# A Nanobody on a Lamprey Fatty Acid-Binding Protein: Case Study of an Interface

The target is fatty acid-binding protein 10b (liver basic type) from Petromyzontidae, the lampreys. Proteins of this family are small β-barrels that carry lipids inside cells. The sequence shown may be one domain of the full protein.

Target sequence: MAFNGKWKLISTDNYDEFMKICKFPDDVIAKGRDAVTETTIEQTGDKFVVKAVTNGKEVVNSFTLGQETSLTGTLGTSAKCIAVLEGGKLIYKVDKLTHTQEVKGDELIENVTAGNVTMIRKHKRVA

The binder is a nanobody, a single antibody domain that contacts its target mainly through three loops, CDR1 to CDR3.

Starting binder sequence: EVQLVESGGGLVQAGGSLRLSCVASGITFSFSFTAWYRQPPGNERDWVATINSLGISYADSVKGRFTVSRDNAKNTLYLQMNSLEPEDTATYYCWDFFRLIWGQGTLVTVSS

Predicted complex (target, then binder):
Amino acid sequence: MAFNGKWKLISTDNYDEFMKICKFPDDVIAKGRDAVTETTIEQTGDKFVVKAVTNGKEVVNSFTLGQETSLTGTLGTSAKCIAVLEGGKLIYKVDKLTHTQEVKGDELIENVTAGNVTMIRKHKRVA
Amino acid sequence: EVQLVESGGGLVQAGGSLRLSCVASGITFSFSFTAWYRQPPGNERDWVATINSLGISYADSVKGRFTVSRDNAKNTLYLQMNSLEPEDTATYYCWDFFRLIWGQGTLVTVSS
């Protein structure tokens, strides 16, 4: 289970442009720029439990691949979506937003695309 | 096709109140990440308030005077504006994060 483990966010590319196209307020953008994020992923078969702690605030998502569920993303965004796993990539879309995650060695690579802007978040395995 | 339609704007005297509505048409949804913005005449759009799964936040200029609420049964997000000041004069818009769409706006004019 390649996703299993504890992951610490180490870099975020294209953060400011992504936050602006998504119309986040300036103070939210400022508070999130250097946020400390740690994510624990537990995959069992097709079931995932993902706990993300950002600056002490916890968000937990539980979902089964291929089944519609309510997911809460970074900064409190919630939507119904279906997560699928294709070629080692965890993929989910909500309307005009696409989110992918894949493990490459000891890194977890997140691509979050809104319109023509992609934010890339890289995490390092810490456990 | 999803559209956001604001209503409830109008002319009001300073110290008065208005309640704005943002109605989502086309599909049923809850307002899970939606914001109110306003554009004063001749200026850029300024953030007013945001509702998301972590709660509701407000710009400092409206705290204590404006309140966001929602009614999922009516697919409606509300902005209750109290103690209005001439500086609150603007076109008010709602913005939906997941769909990357603005409403068409509703004009609020606060006279002294």

Residues are numbered sequentially along each chain, not by an antibody numbering scheme.

The site on the target combines helix residues I21 and C22, the loop K23–P25, and strand and loop residues from K57 and V59, T72–A79, V94–L97 and A114–G115. It offers greasy side chains (F24, V59, V94, L97), small residues (G76, S78, A79) and charges (K23, D95, K96).

In the starting model, the binder's CDR1 residue F33 lay against the target's F24 and T77. CDR2 met the stretch around G76, and CDR3 supplied W95, F97, F98, R99 and L100. Framework residues Y37, W47 and W102 touched K23 or P25.

The structures and the binding effects below were all computed, not measured, and whether any of these designs binds in reality is unknown.

## L54F

L54, in the binder's CDR2, packed only on the target's G76. This substitution exchanged a branched aliphatic side chain for an aromatic ring.

The variant was predicted to bind more tightly, and it became the parent sequence. F54 kept G76 and also reached K57, V59, T74 and L75. The larger side chain probably covered more of the target's surface.

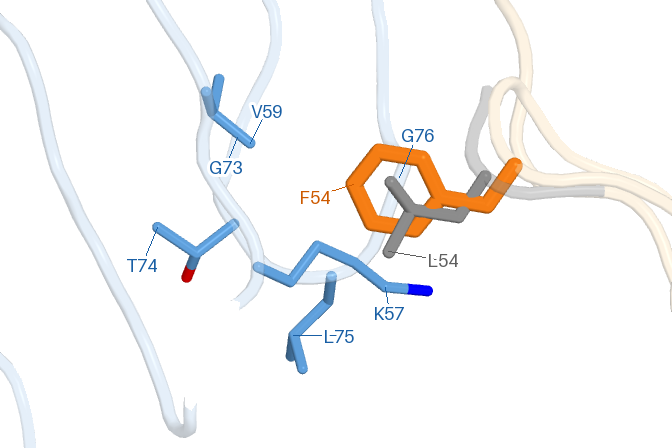
L54F, with the old side chain in gray, the new one in orange and the target's K57, V59, G73, T74, L75 and G76 in blue. Dashes in these pictures mark polar contacts in a single prediction; the text goes by what most predictions agree on, which may be fewer bonds.

## F97W

F97, in CDR3, sat among the target's C22, F24, T77 and L97. Tryptophan kept the aromatic character but added bulk.

Binding was predicted to be greatly diminished, so the parent sequence stayed as it was. The model gave no reliable placement for W97, so its contacts cannot be read. One plausible reason is that the larger side chain did not fit there.

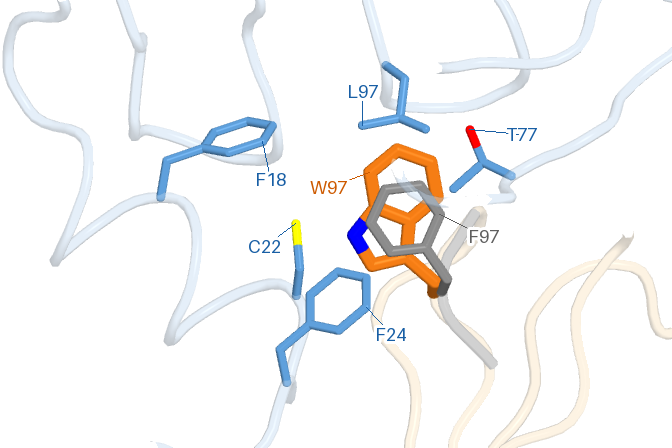
F97W beside the target's F18, C22, F24, T77 and L97.

## F33Y

F33, in CDR1, packed on the target's F24 and T77. Tyrosine retained the ring and added a polar hydroxyl group.

This substitution was predicted to boost binding strongly, and the variant became the new parent sequence. Y33 touched the same two residues as before. Elsewhere, F54 gained contact with T72, and L100 with L97. These small gains do not fully explain so large an effect, though the added polarity may have suited the site.

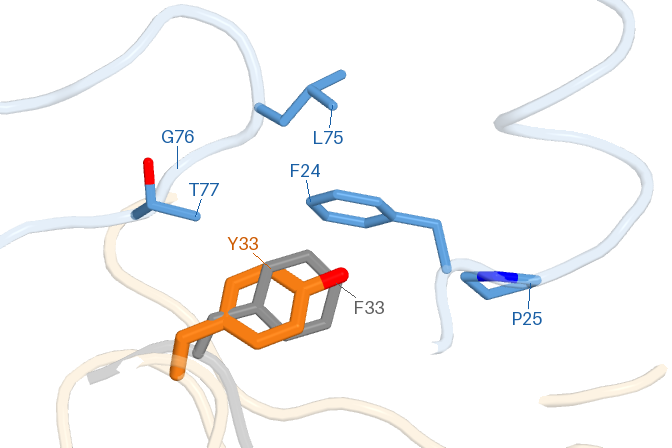
F33Y beside the target's F24, P25, L75, G76 and T77.

## F98L

F98, in CDR3, packed on the target's T77, S78, A79, V94 and L97, while its backbone hydrogen-bonded to the backbone of K96. Leucine is also hydrophobic, but smaller and not aromatic.

The complex was predicted to be strongly destabilized, and the parent sequence was retained. L98 reached only A79 and V94, and the backbone bond to K96 was gone. L100 also lost L97, although S53 gained packing on G76. The smaller side chain probably filled the site less well.

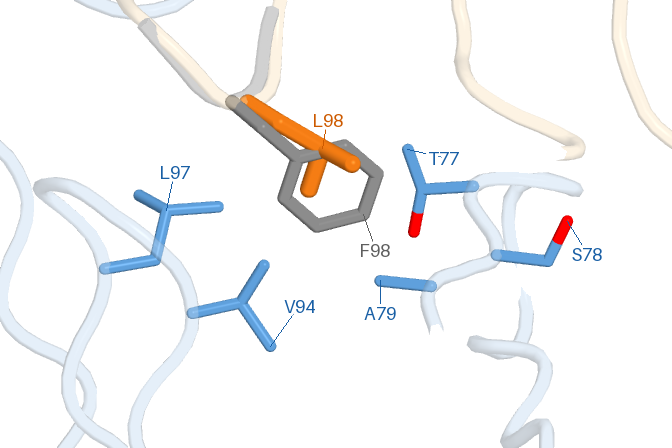
F98L beside the target's T77, S78, A79, V94 and L97.

## F54L

In the current parent sequence, F54 packed on the target's K57, V59, T72, T74, L75 and G76. This substitution restored the original leucine, now alongside Y33.

The variant was predicted to bind far more weakly and was not carried forward. L54 kept only L75 and G76, and L100 lost its contact with L97. Reduced coverage by the smaller side chain is a likely cause.

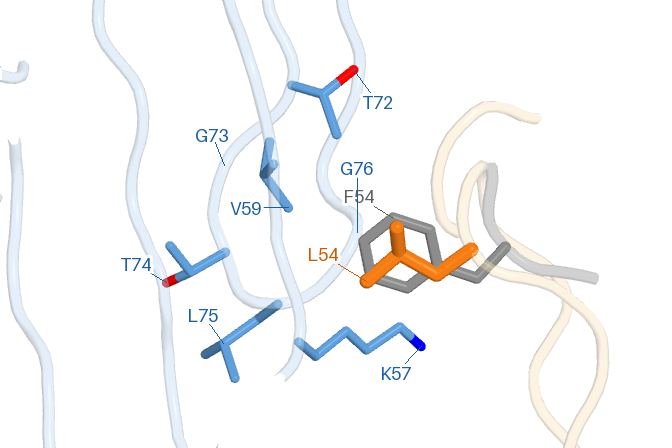
F54L beside the target's K57, V59, T72, G73, T74, L75 and G76.

## F54H/F97S/L100Q

Three hydrophobic residues were replaced with more polar ones. F54 covered the K57–G76 contacts just described, F97 met C22, F24, T77 and L97, and L100 packed on K96, L97 and A114.

Together, the substitutions were predicted to diminish binding severely, leaving the parent sequence unchanged. None of the three new side chains could be placed reliably. The loss of hydrophobic character may have contributed, but the shares of the individual substitutions cannot be separated.

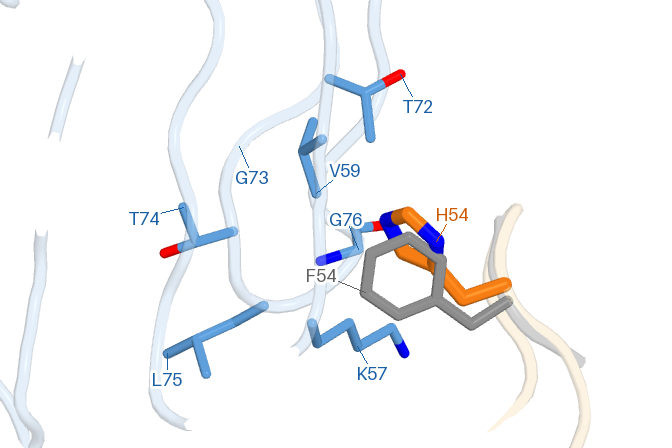
F54H, laid onto the earlier design's pose, beside the target's K57, V59, T72, G73, T74, L75 and G76.

## F31G/S53A/S57D

F31 in CDR1 and S57 in CDR2 had no steady contact with the target. S53, also in CDR2, made two hydrogen bonds to the backbone of G76, one from its own backbone and one from its side chain.

The combination was predicted to stabilize the complex, and it became the parent sequence. A53 kept the backbone-to-backbone bond and packed on G76, G31 made only slight contact with S78 and A79, and D57 remained without steady contact. Nearby, S32 lost its packing on S78, and N52 lost its hydrogen bond to the backbone of L75. The contacts therefore do not explain the gain, and it cannot be assigned to any one substitution.

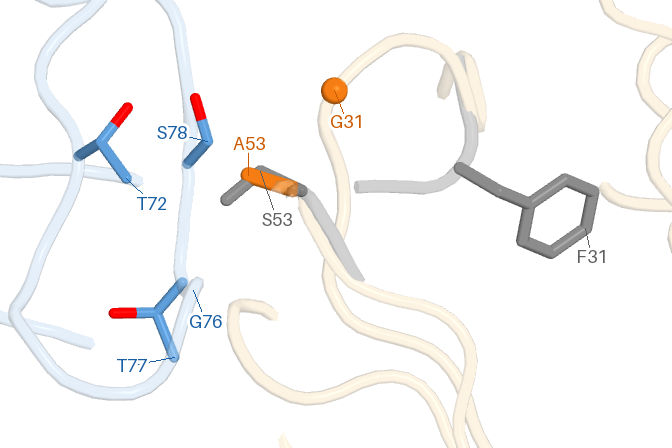
S53A and F31G beside the target's T72, G76, T77 and S78.

## F98I

F98 still packed on the target's T77, S78, A79, V94 and L97, with its backbone bonded to that of K96. Isoleucine offered a branched aliphatic side chain in place of the ring.

A large loss of binding was predicted, and the substitution was dropped. I98 packed only on V94, without the K96 backbone bond, and L100 lost L97. As with leucine, the smaller side chain probably left much of the contact area unfilled.

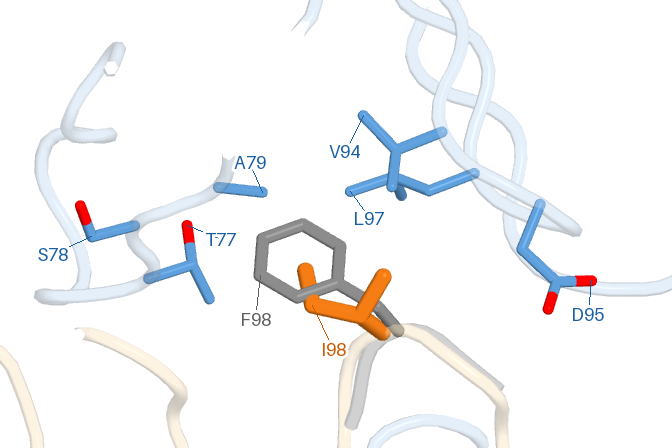
F98I beside the target's T77, S78, A79, V94, D95 and L97.

## R99Y

R99, in CDR3, packed on the target's D95 and formed a salt bridge with it. Tyrosine replaced the positive charge with a neutral aromatic side chain.

The variant was predicted to bind much more weakly, so R99 stayed in the parent sequence. Y99 had no reliable placement. Whatever its position, tyrosine cannot replace the salt bridge, and that is the likeliest reason for the loss.

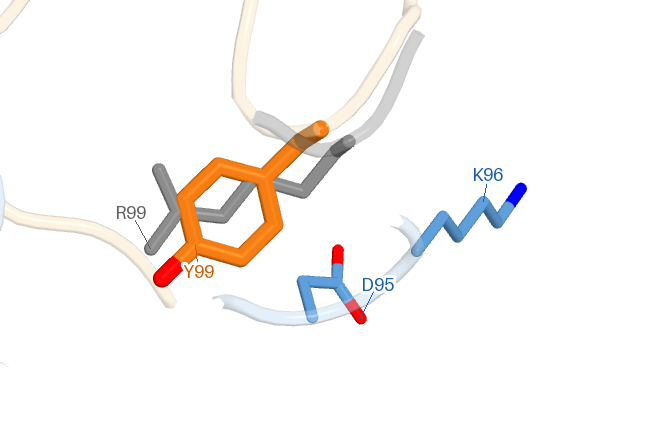
R99Y beside the target's D95 and K96.

## F97L

F97 contacted the target's C22, F24, T77 and L97. Leucine kept the hydrophobic character in a smaller side chain.

Predicted binding was essentially unchanged, and the parent sequence kept F97. L97 of the binder still packed on C22 and F24 but no longer on T77 or the target's own L97. The hydrophobic contacts that remained may have been enough here.

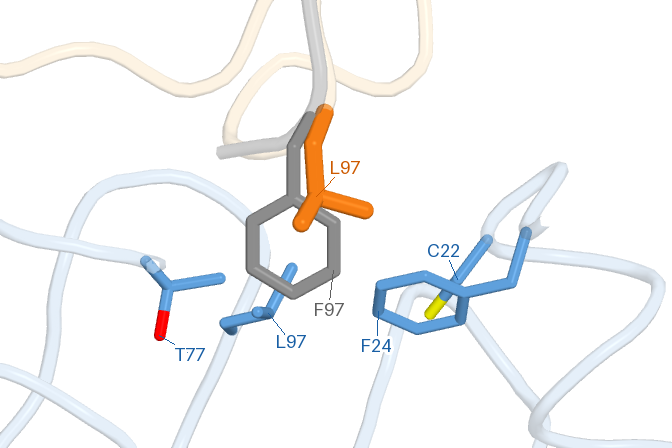
F97L beside the target's C22, F24, T77 and L97.

## F54L, with G31/A53/D57 present

F54 again packed on the target's K57, V59, T72, T74, L75 and G76. The same substitution was now made in the newer parent sequence.

It was predicted to diminish binding, and F54 was retained. L54 packed only on G76. The reduced coverage again offers a reasonable explanation.

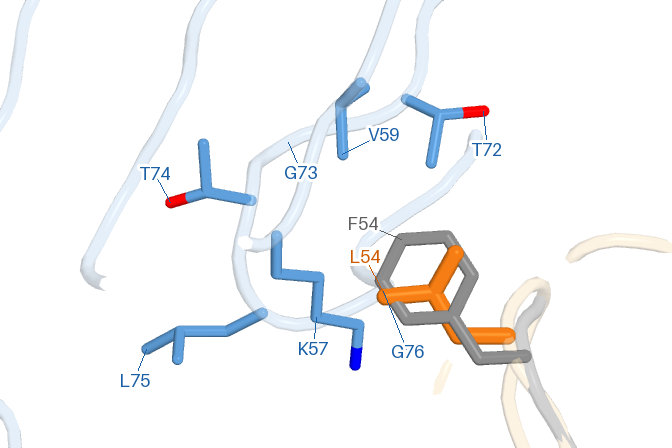
F54L in the newer parent sequence, beside the target's K57, V59, T72, G73, T74, L75 and G76.

## S32D/F54Y/F97S

S32, in CDR1, made only slight contact with the target's S78, while F54 and F97 held their broad hydrophobic contacts. The substitutions introduced a negative charge, a hydroxyl-bearing ring and a small polar side chain.

The complex was predicted to be strongly destabilized, and the parent sequence did not change. None of the new side chains was placed reliably. Serine at position 97 removed hydrophobic bulk, which may have hurt, but the result does not isolate any of the three.

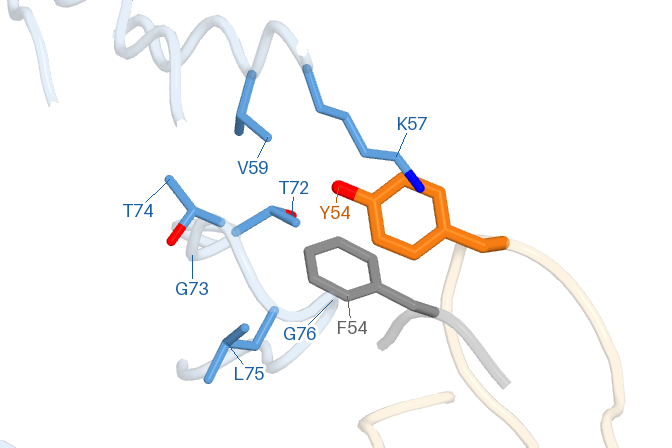
F54Y beside the target's K57, V59, T72, G73, T74, L75 and G76.

## S32F/F54L/F98W

This variant put larger aromatic residues at S32 and F98 and a smaller aliphatic one at F54. Their previous contacts were slight at S32 and extensive at F54 and F98.

It was predicted to bind more weakly and was set aside. F32 packed on S78 and formed a backbone-to-backbone hydrogen bond with it. W98 kept all of F98's contacts and added a side-chain hydrogen bond to the backbone of S78, and N52 regained its bond to the backbone of L75. L54, however, kept only K57 and G76. That loss may have outweighed the gains, since F54L alone was also predicted to be harmful.

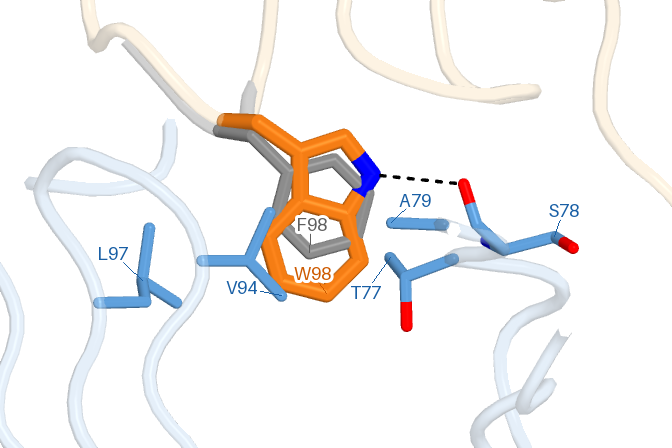
F98W beside the target's T77, S78, A79, V94 and L97.

## S32D/Y33W/N52D

S32 made slight contact with S78, Y33 packed on F24 and T77, and N52 packed on G76. The variant added two negative charges and a larger aromatic residue.

Binding was predicted to fall sharply, and the parent sequence was kept. D52 formed a salt bridge with the target's K96, and D32 came only lightly against K23. W33 hydrogen-bonded to the backbone of C22 and packed on L75, but gave up F24 and T77. The new polar contacts evidently did not compensate in the prediction, though the responsible substitution remains unknown.

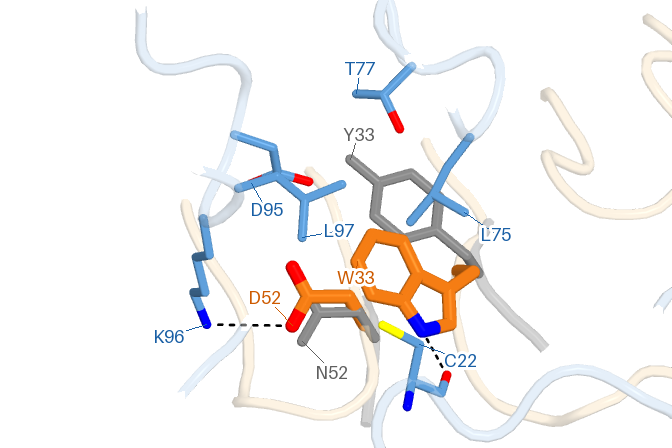
Y33W and N52D, with the old binder laid onto the new pose, beside the target's C22, L75, T77, D95, K96 and L97.

## Y33M

Y33 packed on the target's F24 and T77. Methionine is hydrophobic, but it lacks both the ring and the hydroxyl group.

The substitution was predicted to weaken binding, so Y33 remained. M33 touched the same two residues, so the contacts alone do not explain the loss. The missing aromatic or polar character may matter.

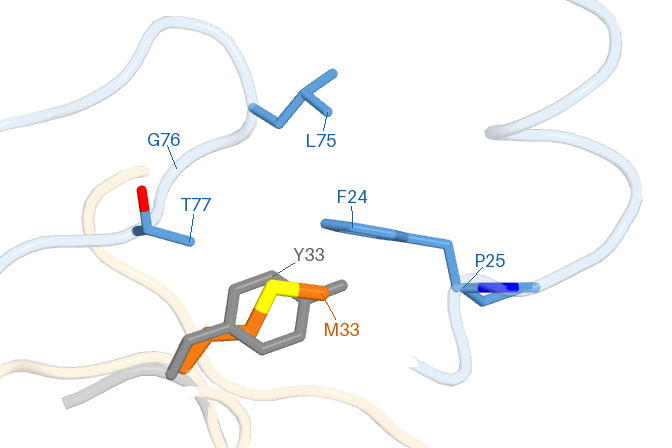
Y33M beside the target's F24, P25, L75, G76 and T77.

## F98S

F98 packed on the target's T77, S78, A79, V94 and L97 and bonded through its backbone to K96. Serine replaced the ring with a small polar side chain.

The variant was predicted to bind far more weakly and was rejected. The binder shifted on the target, and S98 made only slight contact with D95 and K96. W95 lost its hydrogen bond to the backbone of C22, and L100 lost K96 and A114. Removing so much hydrophobic bulk probably undermined this part of the interface.

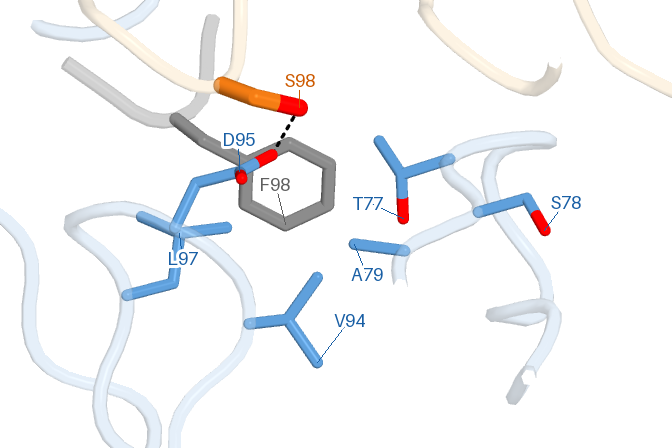
F98S beside the target's T77, S78, A79, V94, D95 and L97.

## The final design

The best design overall was the parent sequence carrying L54F, F33Y and F31G/S53A/S57D. It was predicted to bind far more tightly than the starting nanobody.

Final binder sequence: EVQLVESGGGLVQAGGSLRLSCVASGITFSGSYTAWYRQPPGNERDWVATINAFGIDYADSVKGRFTVSRDNAKNTLYLQMNSLEPEDTATYYCWDFFRLIWGQGTLVTVSS

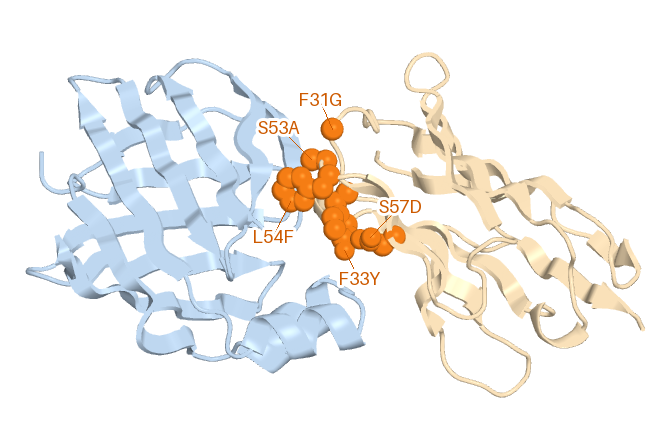
The whole final complex, with the target in pale blue, the binder in pale orange and the side chains that differ from the start as orange spheres.

## What this target wants from a binder

The predictions favor a broad hydrophobic interface with a well-placed positive charge. At position 98, they favor phenylalanine against T77–A79, V94 and L97: leucine, isoleucine and serine were each strongly unfavorable. Tryptophan kept the contacts there, but was tried only in a combination that lost.

Position 54 favors phenylalanine, which spans K57 to G76. Leucine was worse in every direct comparison, while histidine and tyrosine appeared only in losing combinations and remain unresolved.

Position 33, facing F24 and T77, favors tyrosine over phenylalanine and methionine, for reasons the contacts do not fully show. Position 97 needs a hydrophobic side chain of moderate size: phenylalanine and leucine were nearly equal, and tryptophan was strongly unfavorable. Serine there appeared only in losing combinations.

At position 99, arginine's salt bridge with D95 is worth keeping. Glycine, alanine and aspartate at positions 31, 53 and 57 were favorable as a set, with no individual credit established.

The main things to avoid are shrinking F98 or F54, enlarging F97 and giving up the charge at R99. More caution is due with aspartate at positions 32 and 52 and glutamine at position 100, because they were tried only alongside other substitutions. W95, Y37, W47 and W102 also contact the target, but were never varied, so their importance remains untested.